The target is a phage DNA-binding protein.

Target sequence: MRSAKTSLKLDEWRKRKGYTQISFAKKLGVSPSTYNIWENNPEMIKPKDAFKIAESLEVSIDEIIFLKEQSYFKYVLIEELNDRATTTK

Starting binder: SEEEEEEEEELIRLMNRIANLIYYIKSMYDKLDPKDEEDRELFKKLLRRALRILEEAKEAATKIGNPLLVEIFKILYEKYKKIYEKLQ

Here is the predicted structure of the unmutated complex.
Amino acid sequence: MRSAKTSLKLDEWRKRKGYTQISFAKKLGVSPSTYNIWENNPEMIKPKDAFKIAESLEVSIDEIIFLKEQSYFKYVLIEELNDRATTTK
Amino acid sequence: SEEEEEEEEELIRLMNRIANLIYYIKSMYDKLDPKDEEDRELFKKLLRRALRILEEAKEAATKIGNPLLVEIFKILYEKYKKIYEKLQ
């Protein structure tokens, strides 16, 4: 039976895969303090590092919940549907 | 019914995955250097996954009978498909 596209928070995926923060930081090639900051402030994780995390956990990046709010989809969806300036900042 | 609840839960999980992908697509697009081949390939990978998940979400919304969500996923799909094709 395949897990139905389970989405978990970063720390939940780490724990499920059997890593401590220290051992996972070592697997990623970052300091434990850097990794701890990422787990507590996921918005600081750059996309390149998020892909590396997902690869190391052997899951897809979309299966990791990096965002803190569960109702974020409505906000993201409305912004994206109205935003023809995905290019602007 | 239990079956309807499972289908709705699956759609919600797909929507959460879409939101995660959109977050990174928007974050990366603002800072994308088209000459950086590694970033360009990562961005294309994000778009490919978003397109796949949007197709699955559209199918799930169809099963539930939610035409508003079906239309929303179609609009997002076409948007990201156009961006992806420009990167080819």
């Amino acid at each position: 039976m395949r897990s139905a596209k389970t989405s978990l928070k970063l720390d939940e995926w780490r724990k499920r895969k059997g890593y401590t923060q220290i051992s996972f930081a070592k697997k990623l090639g970052v300091s434990p303090s850097t990794y701890n900051i990422w787990e507590n402030n996921p918005e600081m994780i750059k996309p390149k590092d998020a892909f590396k995390i997902a690869e190391s956990l052997e899951v897809s990046i979309d299966e990791i919940i990096f965002l803190k709010e569960q109702s974020y989809f409505k906000y993201v969806l409305i912004e994206e549907l109205n935003d023809r300036a995905t290019t602007t900042k | 019914s239990e079956e309807e609840e499972e289908e709705e839960e699956e759609l919600i999980r797909l929507m959460n995955r879409i939101a995660n992908l959109i977050y990174y697509i928007k974050s990366m697009y603002d800072k994308l250097d088209p000459k950086d081949e590694e970033d360009r390939e990562l961005f294309k990978k994000l778009l490919r996954r978003a397109l796949r998940i949007l197709e699955e979400a559209k199918e799930a919304a169809t099963k539930i009978g939610n035409p508003l969500l079906v239309e929303i996923f179609k609009i997002l799909y076409e948007k990201y498909k156009k961006i992806y094709e420009k990167l080819q």

All structures and binding effects here are model predictions, and experiments might show something different.

## Round 1: L42N

The edit replaces Leu42 in the binder's second helix, whose contacts are unknown because the starting design cannot be placed reliably. The variant ranks far better and becomes the baseline. Asn42 rests against target Pro47 and Lys48, where a small polar side chain probably suits the charged surroundings better than leucine.

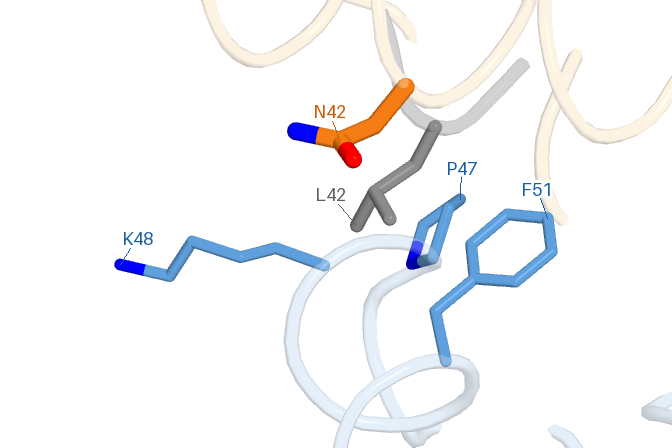
L42N is shown near target Pro47, Lys48 and Phe51, with the old binder laid onto the new pose, the old side chain gray, the new one orange and target residues blue. Throughout, dashed lines are the polar contacts of just the one model drawn; only those that persist from model to model count as bonds in the text.

## Round 2: Y24F

Binder Tyr24, in the first helix, touches target Glu43, Ala50 and Phe66 and hydrogen-bonds to the Ile45 backbone. Removing its hydroxyl is expected to hurt badly. No dependable binding position remains, suggesting that the hydrogen bond anchors the helix.

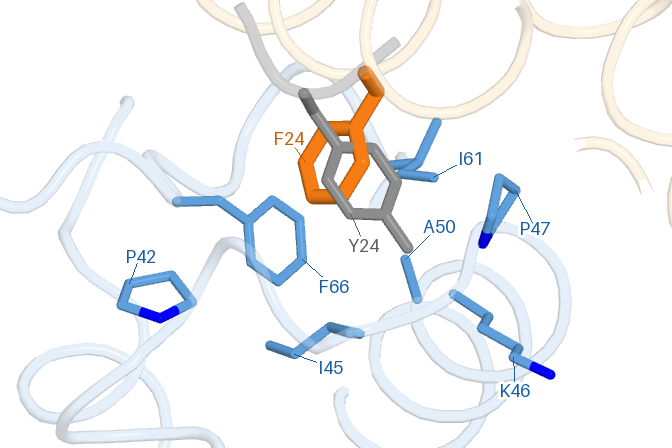
Y24F is shown with target Ile45, Ala50 and Phe66.

## Round 3: D30P

Asp30, in the binder's first helix, has no lasting contact with the target. Proline here is computed to be favorable and joins the baseline. It makes no consistent contact either, so the interface does not explain the gain.

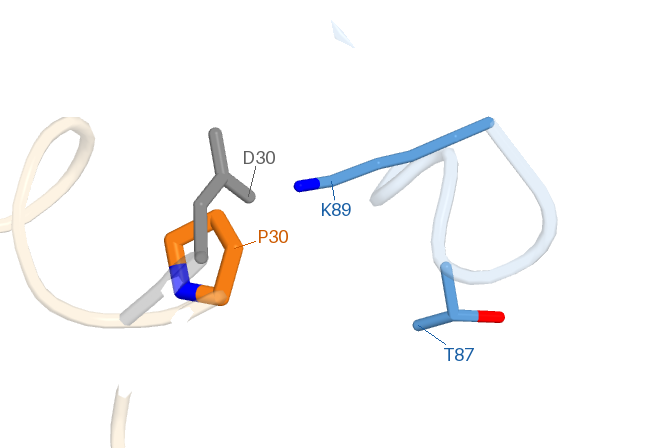
D30P is shown with target Thr87 and Lys89.

## Round 4: Y24T

Threonine replaces binder Tyr24, which lies against target Phe66 and bonds to the Ile45 backbone. The design ranks far worse, and its placement becomes uncertain. Threonine has a hydroxyl, but probably lacks the reach to make that bond and the bulk to replace the ring.

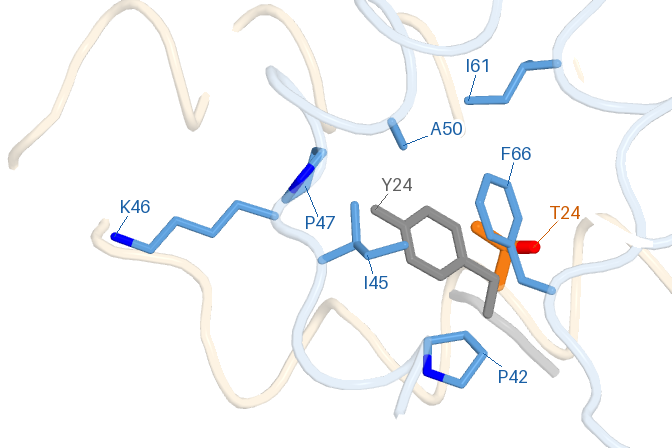
Y24T is shown with target Ile45, Ala50 and Phe66.

## Round 5: R17I

Arg17, in the binder's first helix, forms a salt bridge with target Asp62. With isoleucine, the design is predicted to bind more weakly. Ile17 still touches Asp62 but cannot pair with its charge, and binder Asn20 loses its hydrogen bond to that residue's backbone. These losses likely outweigh a new bond from binder Tyr24 to the target's Lys46 backbone.

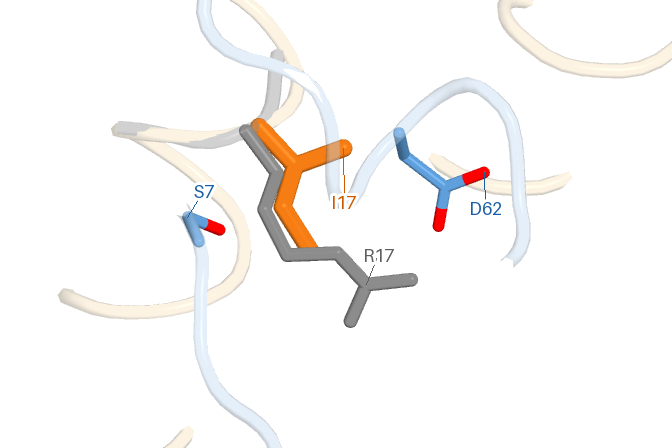
R17I is shown with target Ser7 and Asp62.

## Round 6: N20Y+R49Y

Binder Asn20 hydrogen-bonds to the backbone of target Asp62, Ile64 and Phe66 and touches Ile65 and Phe73. Arg49, on the binder's second helix, forms a salt bridge with Asp62. The pair of edits is far inferior by the score. Tyr20 meets target Ile65 and Leu67, while Tyr49 meets Phe51 and Ile61. Trading polar anchors for nonpolar contact probably causes the drop, though this round cannot divide the blame.

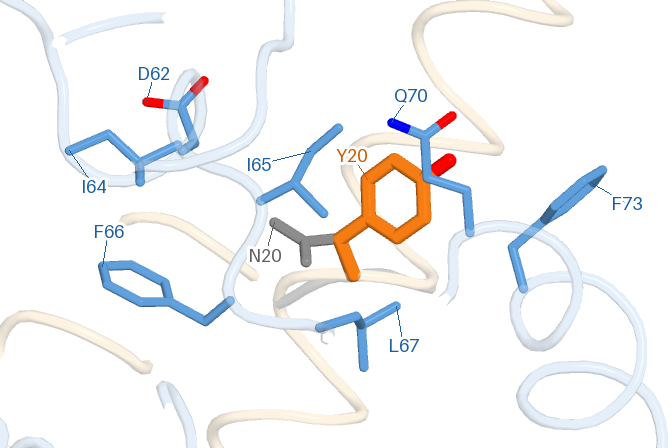
N20Y is shown with target Asp62, Ile64, Ile65, Phe66 and Leu67.

## Round 7: N42R

Binder Asn42 sits against target Pro47 and Lys48. Arginine in its place is computed to be strongly unfavorable. The binder no longer settles reliably, perhaps because a long, positive side chain crowds the site and repels Lys48.

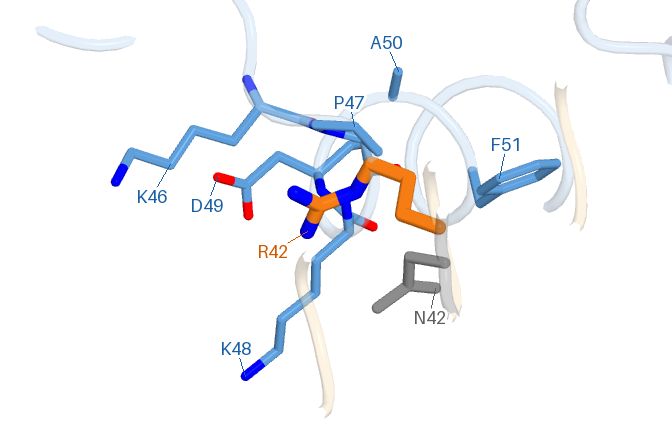
N42R is shown with target Pro47 and Lys48, the variant laid onto the earlier design's pose.

## Round 8: N20L

Leucine replaces binder Asn20, the residue that bonds to the target backbone at Asp62, Ile64 and Phe66. The edit is expected to hurt greatly, and leaves the binding position unresolved. Leucine is similar in size but cannot hydrogen-bond through its side chain, so the amide appears essential.

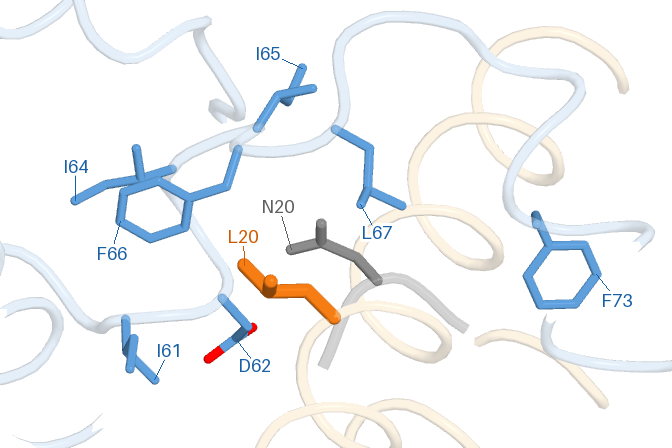
N20L is shown with target Asp62, Ile64 and Phe66.

## Round 9: R13W

Arg13, in the binder's first helix, only grazes target Lys5. Tryptophan ranks about level, so the baseline stands. Trp13 spreads over target Lys5, Thr6, Ser7 and Glu63, and binder Glu10 gains a salt bridge with Lys5. Meanwhile, binder Met15 and Ala19 lose target Leu77, and binder Asn16 loses Phe73. The gains and losses may simply cancel.

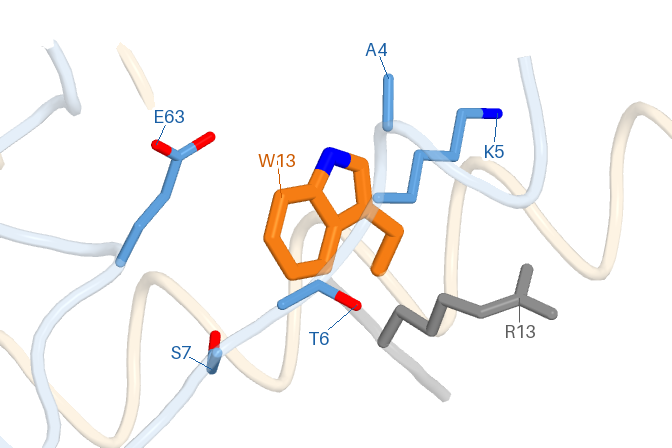
R13W is shown with target Lys5, Thr6, Ser7 and Glu63.

## Round 10: R17Y+A19G

Binder Arg17 pairs with target Asp62, while binder Ala19 nestles against Phe73, Val76 and Leu77. The double variant is predicted to bind far more weakly. The binder shifts, with Tyr17 against target Lys5, Asp62 and Glu63, and Gly19 only brushing Ser71 and Val76. The lost salt bridge, the missing methyl group and glycine's poor helix preference could all contribute.

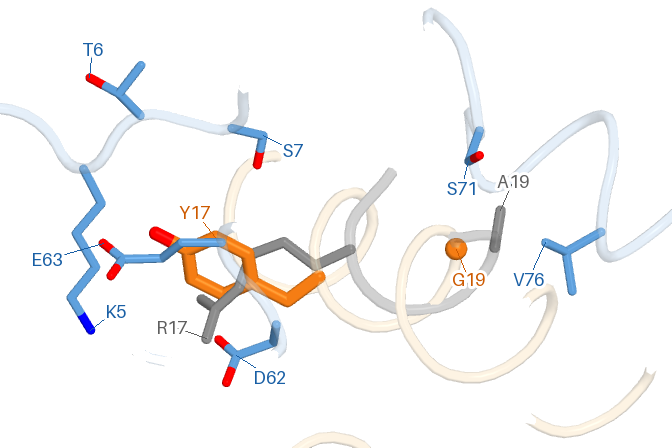
R17Y+A19G is shown with target Lys5, Asp62, Glu63, Ser71 and Val76.

## Round 11: M28F+P30F

In the binder's first helix, Met28 touches target Met44 and Pro47, while Pro30 has no regular partner. Placing phenylalanine at both ranks far worse. The model finds no trustworthy arrangement of the complex. A rigid ring may fit poorly at position 28, but neither edit can be singled out.

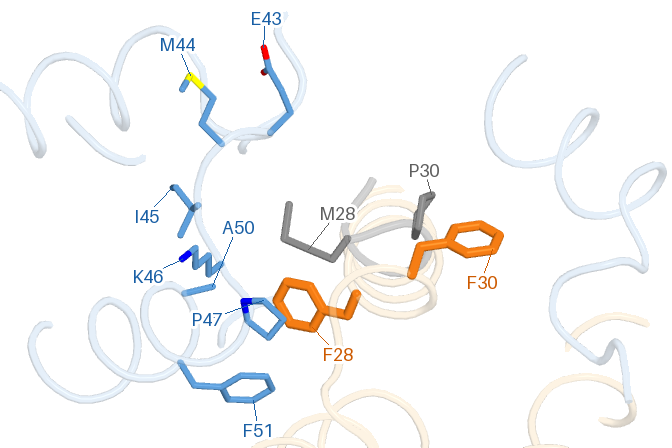
M28F+P30F is shown with target Glu43, Met44, Ile45 and Pro47.

## Round 12: A19N

Binder Ala19 faces the nonpolar patch of target Phe73, Val76 and Leu77. By the score, asparagine is far inferior. Asn19 contacts target Tyr72, Phe73 and Val76 but not Leu77, and binder Asn20 loses its bond to the Ile64 backbone. A larger, polar group probably sits badly on this patch and disturbs the neighboring anchor.

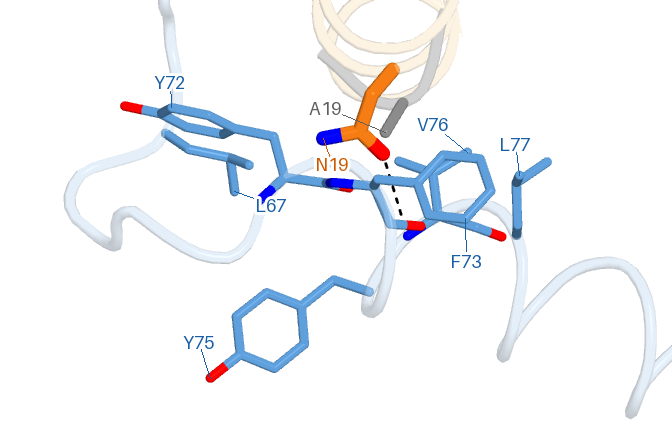
A19N is shown with target Tyr72, Phe73, Val76 and Leu77.

## Round 13: R13P

Proline replaces binder Arg13 and its faint contact with target Lys5. The computed effect is roughly neutral, and the edit is not kept. Pro13 has no persistent target partner. Together with the tryptophan result, this suggests that position 13 contributes little.

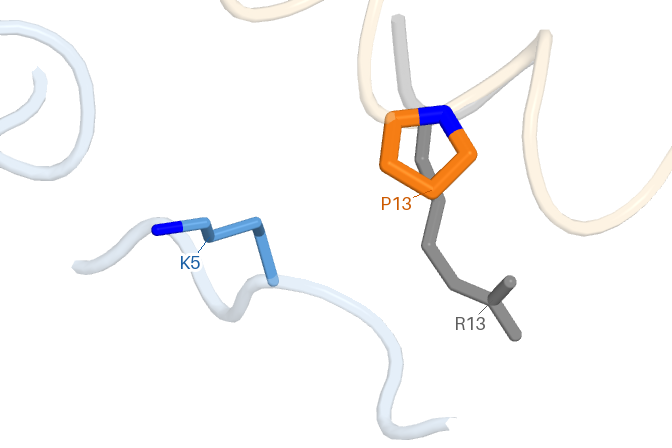
R13P is shown with target Lys5.

## Round 14: N20Y

Tyrosine now replaces binder Asn20 alone, at its bonds to the backbone of target Asp62, Ile64 and Phe66. The result is computed to be highly unfavorable, with no reliable placement. This edit is therefore enough for a drop like that in round 6, and the effect of R49Y remains unknown.

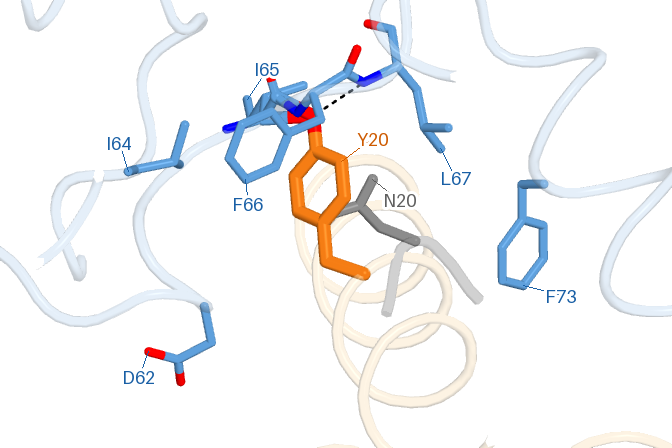
N20Y is shown with target Asp62, Ile64, Ile65 and Phe66.

## Round 15: M28Q

Binder Met28 lies against target Met44 and Pro47. Glutamine is expected to help, and enters the baseline. Gln28 keeps the Pro47 contact and hydrogen-bonds to the backbone of target Glu43 and Ile45. Binder Lys31 also bonds to the Glu43 backbone, though binder Tyr24 stops touching that residue. An amide of about methionine's length likely satisfies backbone groups that methionine could not.

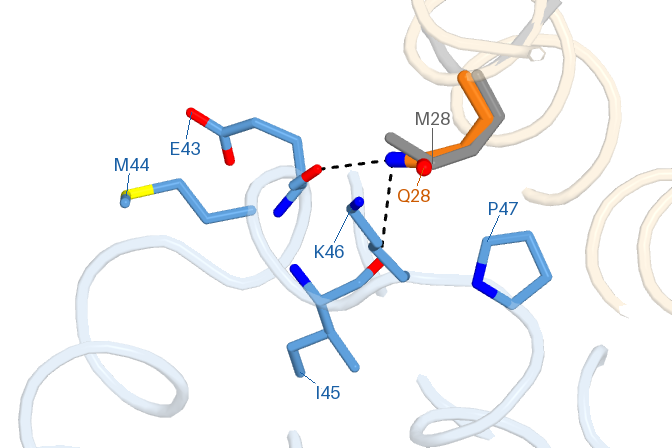
M28Q is shown with target Glu43, Met44, Ile45 and Pro47.

## Round 16: N20F

Phenylalanine replaces binder Asn20, which bonds to the backbone of target Asp62, Ile64 and Phe66. Predicted binding is much weaker. Phe20 touches target Ser7, Ile65, Leu67 and Phe73, but the hydrogen bonds are gone. As with leucine and tyrosine, added nonpolar surface seems unable to replace the amide.

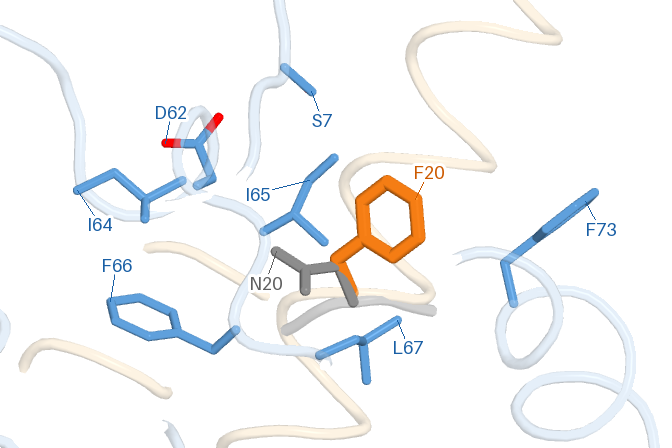
N20F is shown with target Ser7, Ile65, Leu67 and Phe73.

## Round 17: N16F+Y29M

In the binder's first helix, Asn16 touches target Phe73, and Tyr29 just reaches Thr88. The combination is superior by the score, and both edits are carried forward. Phe16 contacts target Ser7, Ile65, Leu67, Gln70 and Phe73, while Met29 has no stable partner. Binder Ile75 also gains contact with target Leu81. Covering a largely nonpolar patch with a ring is a plausible cause, but neither edit is tested alone.

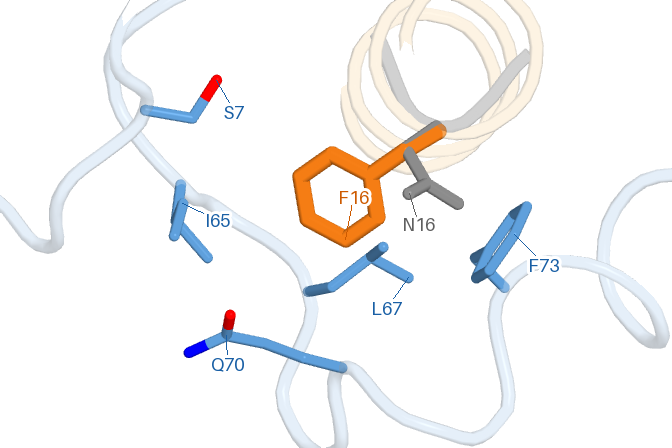
N16F is shown with target Ser7, Ile65, Leu67, Gln70 and Phe73.

## Round 18: I22Y

Ile22, in the binder's first helix, leans on target Glu80. Tyrosine ranks worse and is not kept. Tyr22 touches target Val76, Glu79 and Glu80 and hydrogen-bonds to Glu80. However, binder Phe16 moves from target Ile65 and Leu67 to Ser71 and Tyr72, and binder Met15 trades Leu77 for Phe73. The bulkier side chain may nudge the helix out of a better fit.

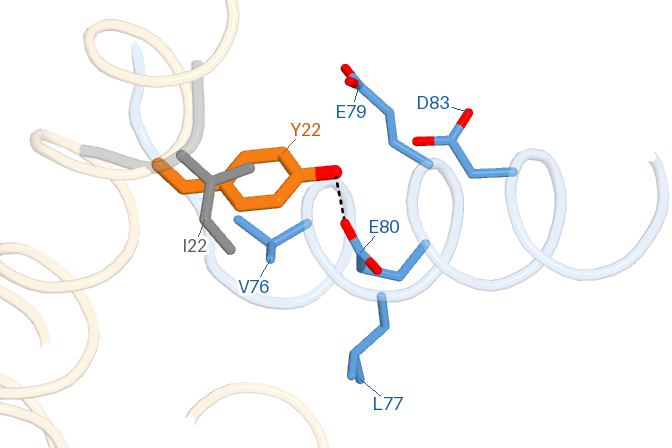
I22Y is shown with target Val76, Glu79 and Glu80.

## What the predictions favor

The best design comes from round 17 and carries N16F+M28Q+Y29M+D30P+L42N. It ranks far better than the start, and its interface is modelled with confidence.

Final binder: SEEEEEEEEELIRLMFRIANLIYYIKSQMPKLDPKDEEDRENFKKLLRRALRILEEAKEAATKIGNPLLVEIFKILYEKYKKIYEKLQ

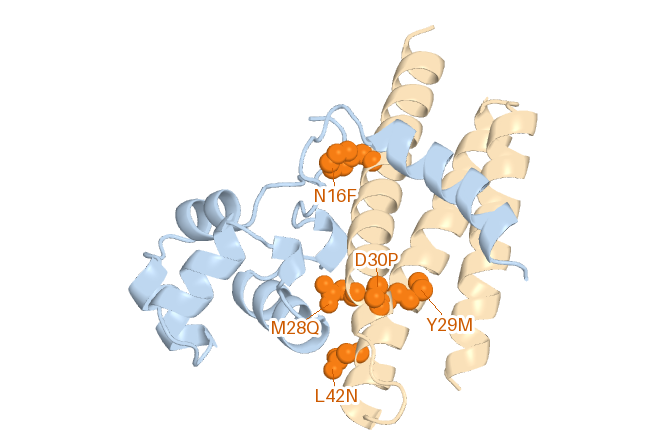
The final complex is shown with the target pale blue, the binder pale orange and the side chains that differ from the start as orange spheres.

Above all, the predictions favor side chains that hydrogen-bond to the target's loop backbone. On the binder, that means Asn20 for the stretch from target Asp62 to Leu67, Tyr24 for Ile45, and Gln28 for Glu43 and Ile45. Every replacement tried at binder positions 20 and 24 ranks far worse.

Around these anchors, the target's nonpolar surface favors small Ala19 against Phe73, Val76 and Leu77, and probably aromatic Phe16 against Ile65, Leu67 and Phe73. Beside target Pro47 and Lys48, the small, neutral Asn42 is preferred to leucine or arginine.

Target Asp62 favors a positive partner at binder position 17, and also pairs with Arg49. Binder Glu38 pairs with target Lys48, and binder Lys26 and Lys79 with target Glu80 and Asp83, though no round isolates these salt bridges. Binder position 13 appears tolerant.

The predictions argue against replacing the polar anchors with greasy side chains, putting a larger polar group at binder position 19, or putting a bulky ring at position 22. Extra contacts appear to bring no gain when they displace ones that already fit.